Antibody variants against TrpR, YerC/YecD

The target is the bacterial protein TrpR, YerC/YecD, or possibly one domain of it: MELEKQLQSKETRELARAILRLRNEEEALMFFRDLFTLEELADASRRWAVARMLEKKMTFDEIERKTGMSSATIARVNYWIHHGMGGYKLMLKRCS

The starting antibody Fv, numbered sequentially along each chain, is: VH: QVQLQESGPGLVKPSQTLSLTCSFSGFSLSTPGGGIGWIRQPSGKGLEWLAYIYFDDDKAYNPSLKSRLTISKDTSKNQVSLKITSVTAADTAVYFCARIFHGVLDYWGQGTLVTVSS VL: DIQMTQSTSSLSASVGDRVTITCRASQRVVEFLAWYQQKPGKAVKLLIYYASNLNSGVPSRFSGSGSGTDYTLTISSLQQEDFATYFCQQHLTGEYTFGQGTKLEIK

In silico complex, binder last:
Amino acid sequence: MELEKQLQSKETRELARAILRLRNEEEALMFFRDLFTLEELADASRRWAVARMLEKKMTFDEIERKTGMSSATIARVNYWIHHGMGGYKLMLKRCS
Amino acid sequence: QVQLQESGPGLVKPSQTLSLTCSFSGFSLSTPGGGIGWIRQPSGKGLEWLAYIYFDDDKAYNPSLKSRLTISKDTSKNQVSLKITSVTAADTAVYFCARIFHGVLDYWGQGTLVTVSS
Amino acid sequence: DIQMTQSTSSLSASVGDRVTITCRASQRVVEFLAWYQQKPGKAVKLLIYYASNLNSGVPSRFSGSGSGTDYTLTISSLQQEDFATYFCQQHLTGEYTFGQGTKLEIK
Repeated sequence: MELEKQLQSKETRELARAILRLRNEEEALMFFRDLFTLEELADASRRWAVARMLEKKMTFDEIERKTGMSSATIARVNYWIHHGMGGYKLMLKRCS
Repeated sequence: QVQLQESGPGLVKPSQTLSLTCSFSGFSLSTPGGGIGWIRQPSGKGLEWLAYIYFDDDKAYNPSLKSRLTISKDTSKNQVSLKITSVTAADTAVYFCARIFHGVLDYWGQGTLVTVSS
Repeated sequence: DIQMTQSTSSLSASVGDRVTITCRASQRVVEFLAWYQQKPGKAVKLLIYYASNLNSGVPSRFSGSGSGTDYTLTISSLQQEDFATYFCQQHLTGEYTFGQGTKLEIK
């Protein structure tokens, strides 16, 4: 499947290494604001919040009411927690 | 070229433990997002998922069979094994292993027949 | 668990026909649904994943559609080699479940 090829691209790897050099929350906010559109940043922020709510065993209905996100988006976050690269699981553990 | 091959005993007596091995090539189980699943099919019947194991050792089992199943991997040998304890005639089936990539069973082995008989 | 139902166990058709095979989930699977082809003596083939994505090497006459609980596999012009058994499978949850299969036979 083609998603794997994107993760191996030079550009994607360079971005990942740049993220590793952020030193604190302030620098992360500066970089993310320049890098993302406000809509992209909001979407990513909501997906992370949904992942944390799912870890706490909130139901899809509860999350939908609290965040306003569609049930389809919530289900996709849940899917990637279970069937993704382990990145959500890794960061949920570290930020608990 | 992704390839998977099942190996098993062919014949197992009731109450014994059935041991199956999936040997694969063309990918590594250390690759994030990758896993191996086991599926079986009794003669003339449908497909029944048994278990999977992911690259990070995350596992899931069919709830109706969970107490009898154990899945494990040996990443260095490119092998995944499945054990089914206390077998009965109901466990007679063709057993398949398949690669999981991002939740999708995209490559399947040809299957190996296991018959449970006295 | 999520039960997958293929209400038609057997379907007869002729070469050149447009064929539709249906699959219903007991709960919404949010388009995390796959279709497989099984022929006697051959390895099982993935045809469609994520409800509508055609797997590499699968002929373009195959297509998938649907949402929520109702999904379909369509073969736009049936070929001789398409006579097989077709299974749907939800891959949303960590407890994979398959439909019972639909056997496509020569009329």

Every structure and outcome here is predicted, and none rests on a measurement.

Could heavy-chain G103I, in CDR-H3, weaken the interaction with the target? Yes, it is predicted to weaken it greatly. The glycine just grazes target Y79 and H83, and with isoleucine there is no reliable model of the complex. Glycine has no side chain and allows unusual backbone angles, so a branched residue may crowd the site or distort the loop. The starting design remains the running best.

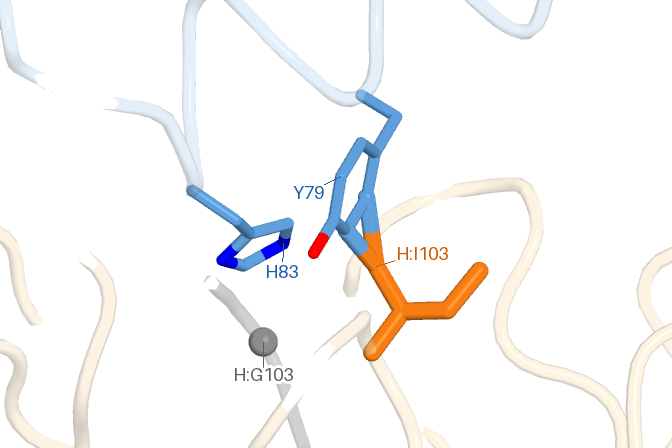
Heavy-chain G103I, with the old residue in gray, the new one in orange and target Y79 and H83 in blue. The close-ups each come from a single predicted structure, whose polar contacts are dashed; the description keeps to bonds found in a majority of the models.

Rank heavy-chain Y52E against the running best: which binds the target more strongly? The running best is predicted to. This CDR-H2 tyrosine rests against target H83, whereas the glutamate candidate cannot be placed with confidence. A flexible, charged side chain is probably a poor substitute for the broad surface of a ring.

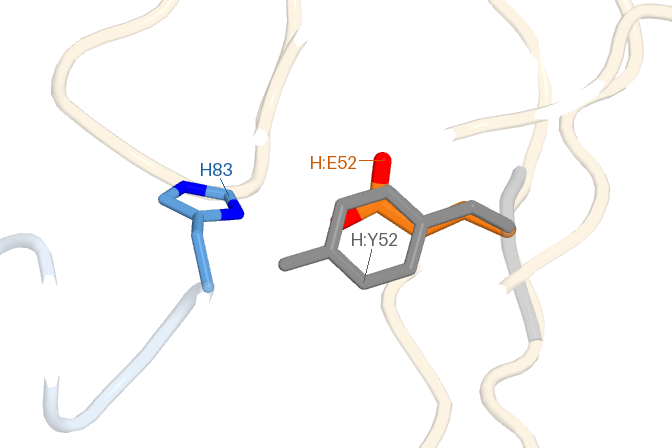
Heavy-chain Y52E, overlaid on the earlier design's pose, with target H83.

Gain, loss or no change from heavy-chain G33D, in CDR-H1? A predicted loss. The glycine brushes G84 and M85 in a target loop, and the aspartate candidate has no dependable binding position. There may be too little room here for a side chain.

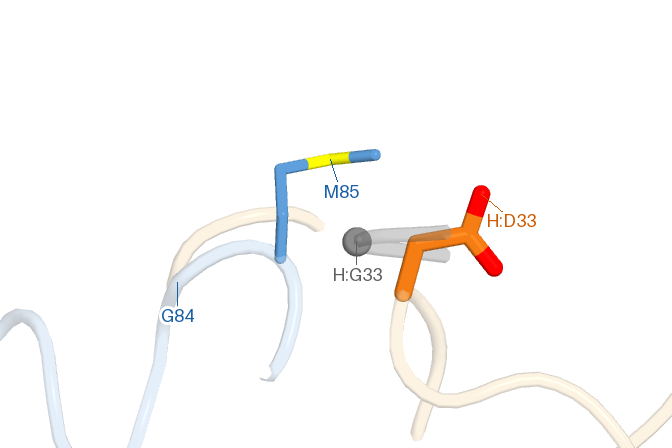
Heavy-chain G33D with target G84 and M85.

Could heavy-chain P32D, one position earlier, weaken the interaction? Yes, and the computed loss is large. Proline lies against target M85, but with aspartate the arrangement of the complex becomes uncertain. Proline both stiffens a loop and offers a nonpolar surface suited to methionine, and losing either property could account for the result.

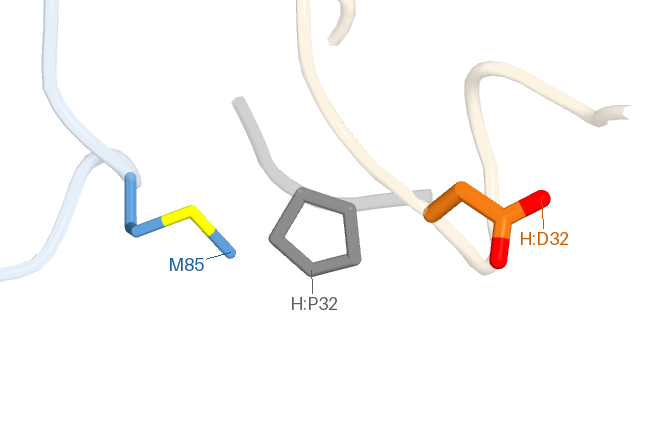
Heavy-chain P32D with target M85.

Which binds more strongly, the running best or a candidate with heavy-chain V104F in CDR-H3? Neither; they look equivalent in the prediction. Valine contacts target M1, while phenylalanine contacts target L3, and light-chain Y49 switches from M1 to L3 as well. Trading one hydrophobic partner for another seems to be an even exchange, and valine stays.

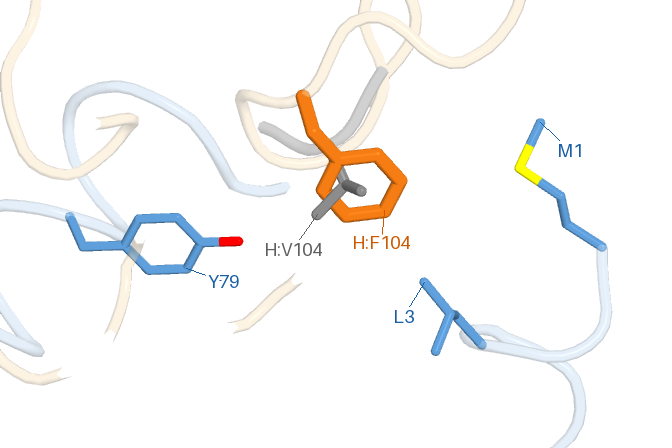
Heavy-chain V104F with target M1, L3 and Y79.

Gain, loss or no change from heavy-chain G33L? A loss is expected. In place of glycine's faint contact with target G84 and M85, the leucine candidate offers no trustworthy structure. Since charged and hydrophobic replacements both do worse, the likely issue is space or the backbone shape of CDR-H1.

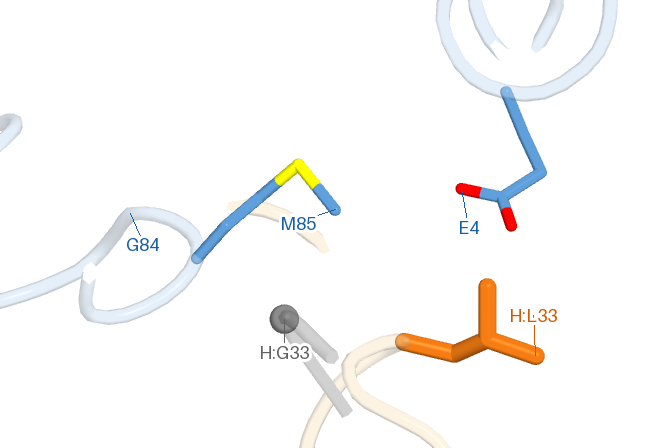
Heavy-chain G33L, overlaid on the earlier design's pose, with target E4, G84 and M85.

Could heavy-chain G103Q weaken the interaction? Yes, modelled binding is far weaker. Glutamine is flexible and could in principle hydrogen-bond to target Y79 or H83, which the glycine only skims. Yet no convincing complex emerges, suggesting that isoleucine's trouble goes beyond its branching or its nonpolar character.

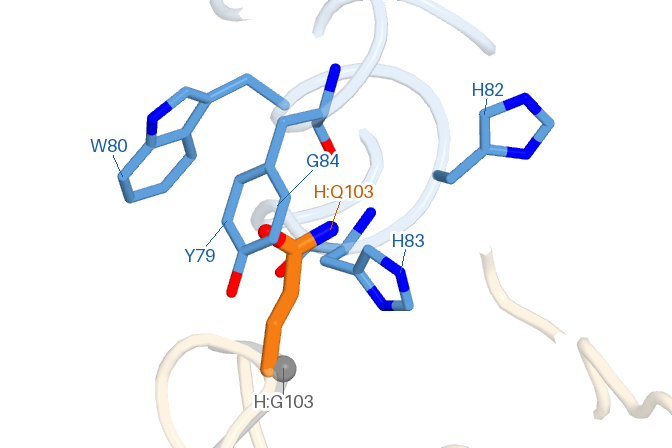
Heavy-chain G103Q, overlaid on the earlier design's pose, with target Y79, W80, H82, H83 and G84.

Rank light-chain E31L, in CDR-L1, against the running best: which binds more strongly? The prediction favors the running best. The glutamate makes only marginal contact with target R76, but the leucine candidate has no well-defined placement. Opposite charges attract even without a steady salt bridge, so the acid may contribute more than its light contact suggests.

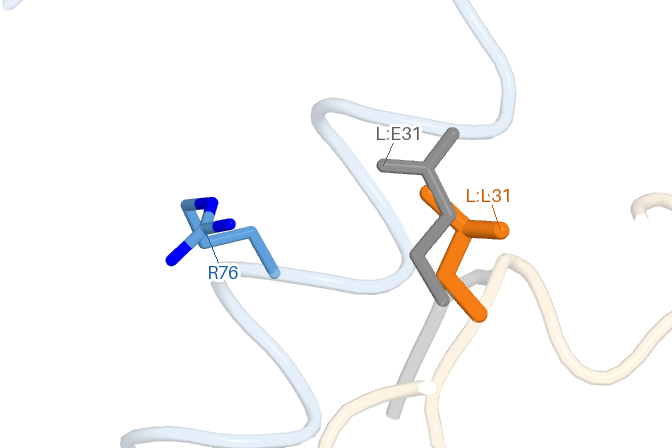
Light-chain E31L with target R76.

Gain, loss or no change from heavy-chain T31V, in CDR-H1? Essentially no change is predicted. Neither residue keeps a consistent contact with the target. Valine has nearly the shape of threonine, with a methyl in place of the hydroxyl, and that difference seems to matter little here. Threonine stays.

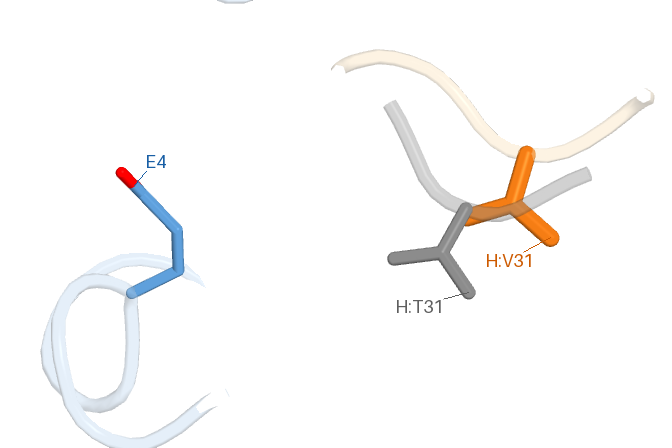
Heavy-chain T31V with target E4.

Could heavy-chain G103W weaken the interaction? Yes, the predicted weakening is severe. The largest side chain now occupies the spot where glycine lightly meets target Y79 and H83, and the complex cannot be modelled reliably. Aromatic neighbors can invite stacking, but only where a ring fits, and here it apparently does not.

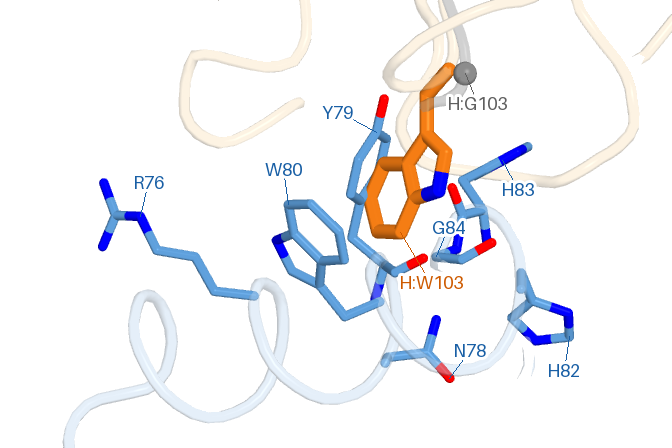
Heavy-chain G103W, overlaid on the earlier design's pose, with target residues including Y79, W80 and H83.

Set light-chain V30L, in CDR-L1, beside the running best: which binds more strongly? The candidate is predicted to be stronger, and it becomes the running best. Valine sits against A72 and A75 on a target helix. Leucine keeps A72, contacts target R76 instead of A75, and forms a backbone hydrogen bond to R76. Its extra reach plausibly suits this surface, since arginine has a nonpolar stem.

Contacts also shift elsewhere. Heavy-chain Y54 settles against target H83, heavy-chain D58 hydrogen-bonds to target H82, and light-chain Y49 reaches target L3. Meanwhile light-chain Y50 leaves target Y79, and light-chain T93 loses its backbone hydrogen bond to target H83. Part of the gain may come from this wider adjustment.

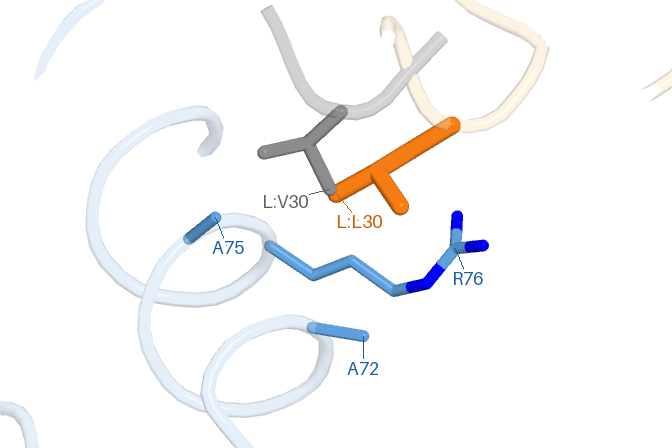
Light-chain V30L with target A72, A75 and R76.

Gain, loss or no change from light-chain T93Q, in CDR-L3? Computed binding stays about the same. Threonine by now only grazes target H83, and glutamine finds no lasting partner. There seems to be little to lose and nothing gained from a longer polar side chain, so threonine is kept.

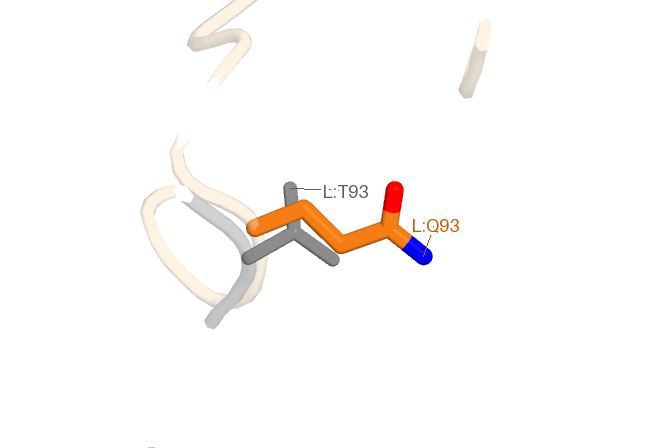
Light-chain T93Q, with no target residue near enough to be drawn.

Could heavy-chain G103H weaken the interaction? Yes, by a wide predicted margin. Glycine's slight contact with target Y79 and H83 gives way to an uncertain complex. Isoleucine, glutamine, tryptophan and histidine differ widely in chemistry but fare alike, which points to a need for glycine's small size or its backbone freedom.

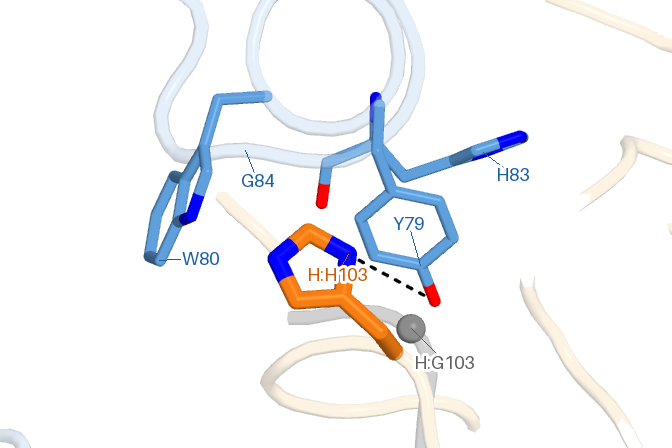
Heavy-chain G103H with target Y79, W80, H83 and G84.

Rank the framework replacement light-chain Y49M against the running best: which binds more strongly? The running best does, as modelled. Tyrosine lies against target M1 and L3, whereas methionine scarcely reaches L3. Heavy-chain F55 gains a contact with target G86, but heavy-chain D58, H102 and V104 lose theirs with target H82, M85 and M1, respectively. Hydrophobic character alone appears insufficient, and the flat ring may serve as a shelf for the target's N-terminal segment.

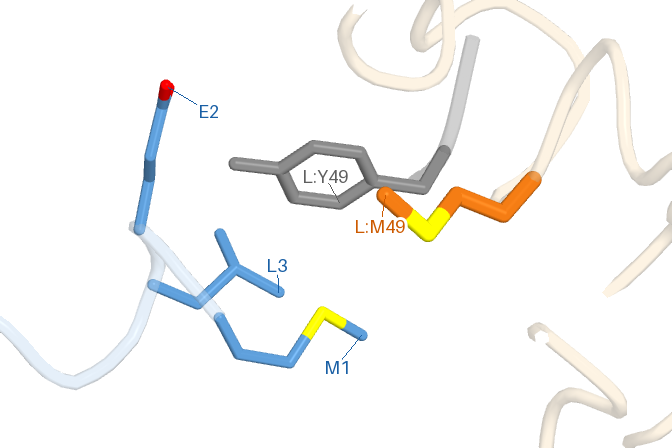
Light-chain Y49M with target M1, E2 and L3.

Gain, loss or no change from light-chain N55E, in CDR-L2? A predicted gain, and the replacement joins light-chain V30L in the running best. Asparagine hardly reaches target M1, while glutamate presses against it and hydrogen-bonds to its backbone. Heavy-chain D106 picks up the same kinds of contact with M1, and heavy-chain H102 now meets target L3.

A longer, acidic side chain probably suits the amino group at the start of the target chain. That reasoning depends on the chain really beginning at M1, and might not hold if this sequence is part of a longer protein.

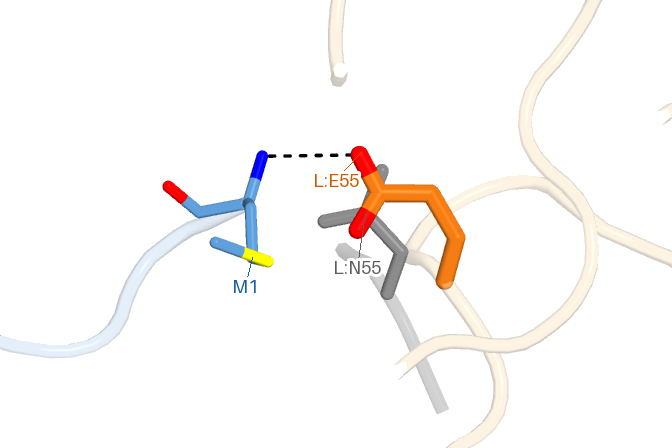
Light-chain N55E with target M1.

Could heavy-chain Y54L, in CDR-H2, weaken the interaction? Unlikely; it is predicted to strengthen it, and this candidate becomes the running best. Tyrosine leans on target H83 and hydrogen-bonds to it, while leucine only brushes target H82 and H83. Heavy-chain F55 also parts from target M85, and light-chain Y96 from target H83.

What appears instead is a hydrogen bond between the backbones of heavy-chain G33 and target G84. The smaller side chain may let CDR-H1 settle closer to the target loop, although the contacts do not fully explain the gain.

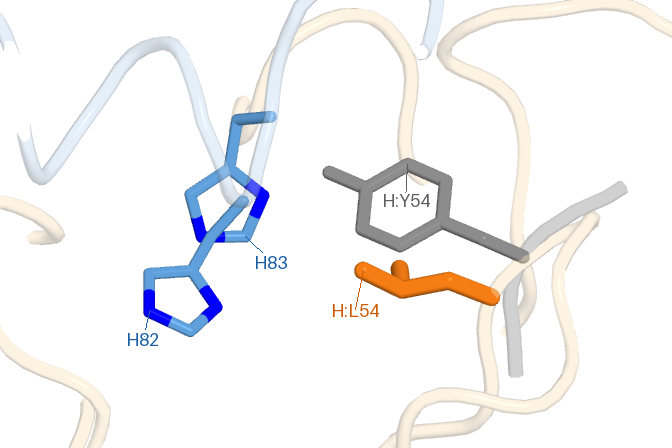
Heavy-chain Y54L with target H82 and H83.

Which binds more strongly, the running best or a candidate with light-chain F32Y in CDR-L1? Neither; their predicted binding is about equal. Both rings rest against target R76 and Y79, and the added hydroxyl makes no new contact. The ring itself seems to do the work, and phenylalanine stays.

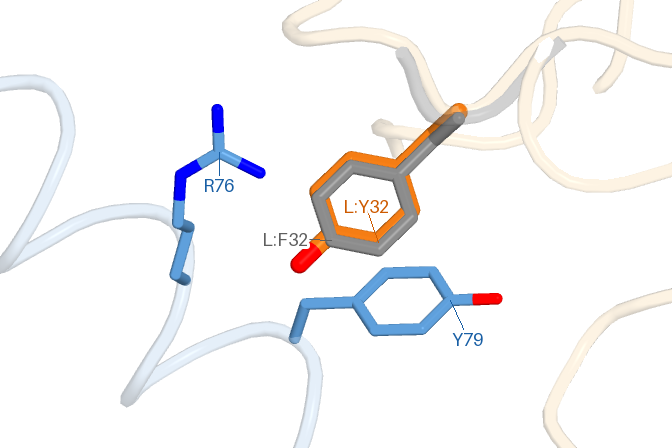
Light-chain F32Y with target R76 and Y79.

The best design overall carries light-chain V30L, light-chain N55E and heavy-chain Y54L. It has a confidently modelled interface and is predicted to bind far better than the starting design.

Its sequence is: VH: QVQLQESGPGLVKPSQTLSLTCSFSGFSLSTPGGGIGWIRQPSGKGLEWLAYILFDDDKAYNPSLKSRLTISKDTSKNQVSLKITSVTAADTAVYFCARIFHGVLDYWGQGTLVTVSS VL: DIQMTQSTSSLSASVGDRVTITCRASQRVLEFLAWYQQKPGKAVKLLIYYASNLESGVPSRFSGSGSGTDYTLTISSLQQEDFATYFCQQHLTGEYTFGQGTKLEIK

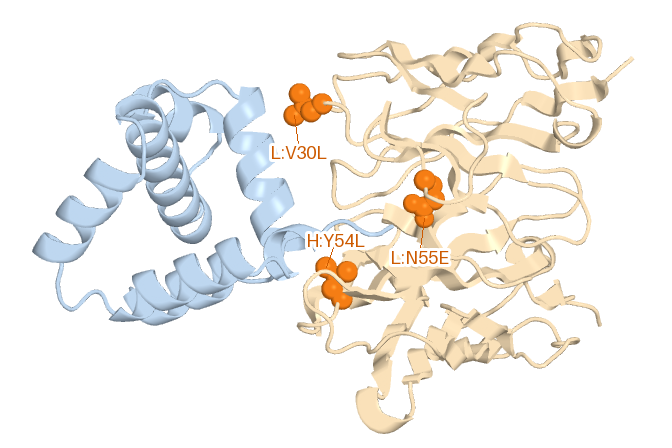
The whole final complex, with the target in pale blue, the binder in pale orange and the side chains that differ from the start as orange spheres.

What, then, does this target want from a binder? At its N-terminal segment, the predictions favor nonpolar surfaces together with acidic hydrogen-bond acceptors. Heavy-chain F101 and V104 and light-chain L46 and Y49 gather around target M1, while light-chain E55 and heavy-chain D106 bond to its backbone. Tyrosine is favored over methionine at light-chain 49 and glutamate over asparagine at light-chain 55, whereas heavy-chain 104 accepts either valine or phenylalanine.

Along the target's helical stretch from S71 to Y79, the predictions favor leucine over valine at light-chain 30, although only its contact with target A72 persists in the final model. An aromatic ring at light-chain 32 covers target R76 and Y79, and glutamate is preferred to leucine at light-chain 31. Light-chain R28 and H91 add hydrogen bonds to target S71 and Y79, respectively.

Around target H82 to K89, the predictions seem to favor a close approach. That means proline at heavy-chain 32 against target M85, tyrosine at heavy-chain 52 against target H83, and leucine rather than tyrosine at heavy-chain 54. Heavy-chain D56 and D58 form salt bridges with target K89, and heavy-chain H102 spans the site from target L3 and E4 to Y79, W80 and H83 through M85, though no candidate tests these binder positions.

The predictions argue against putting an acid in place of heavy-chain P32 or Y52, and against adding bulk at heavy-chain G33 or, above all, G103. These glycines can look like unused space beside the target, yet every replacement tried at either one lowers predicted binding.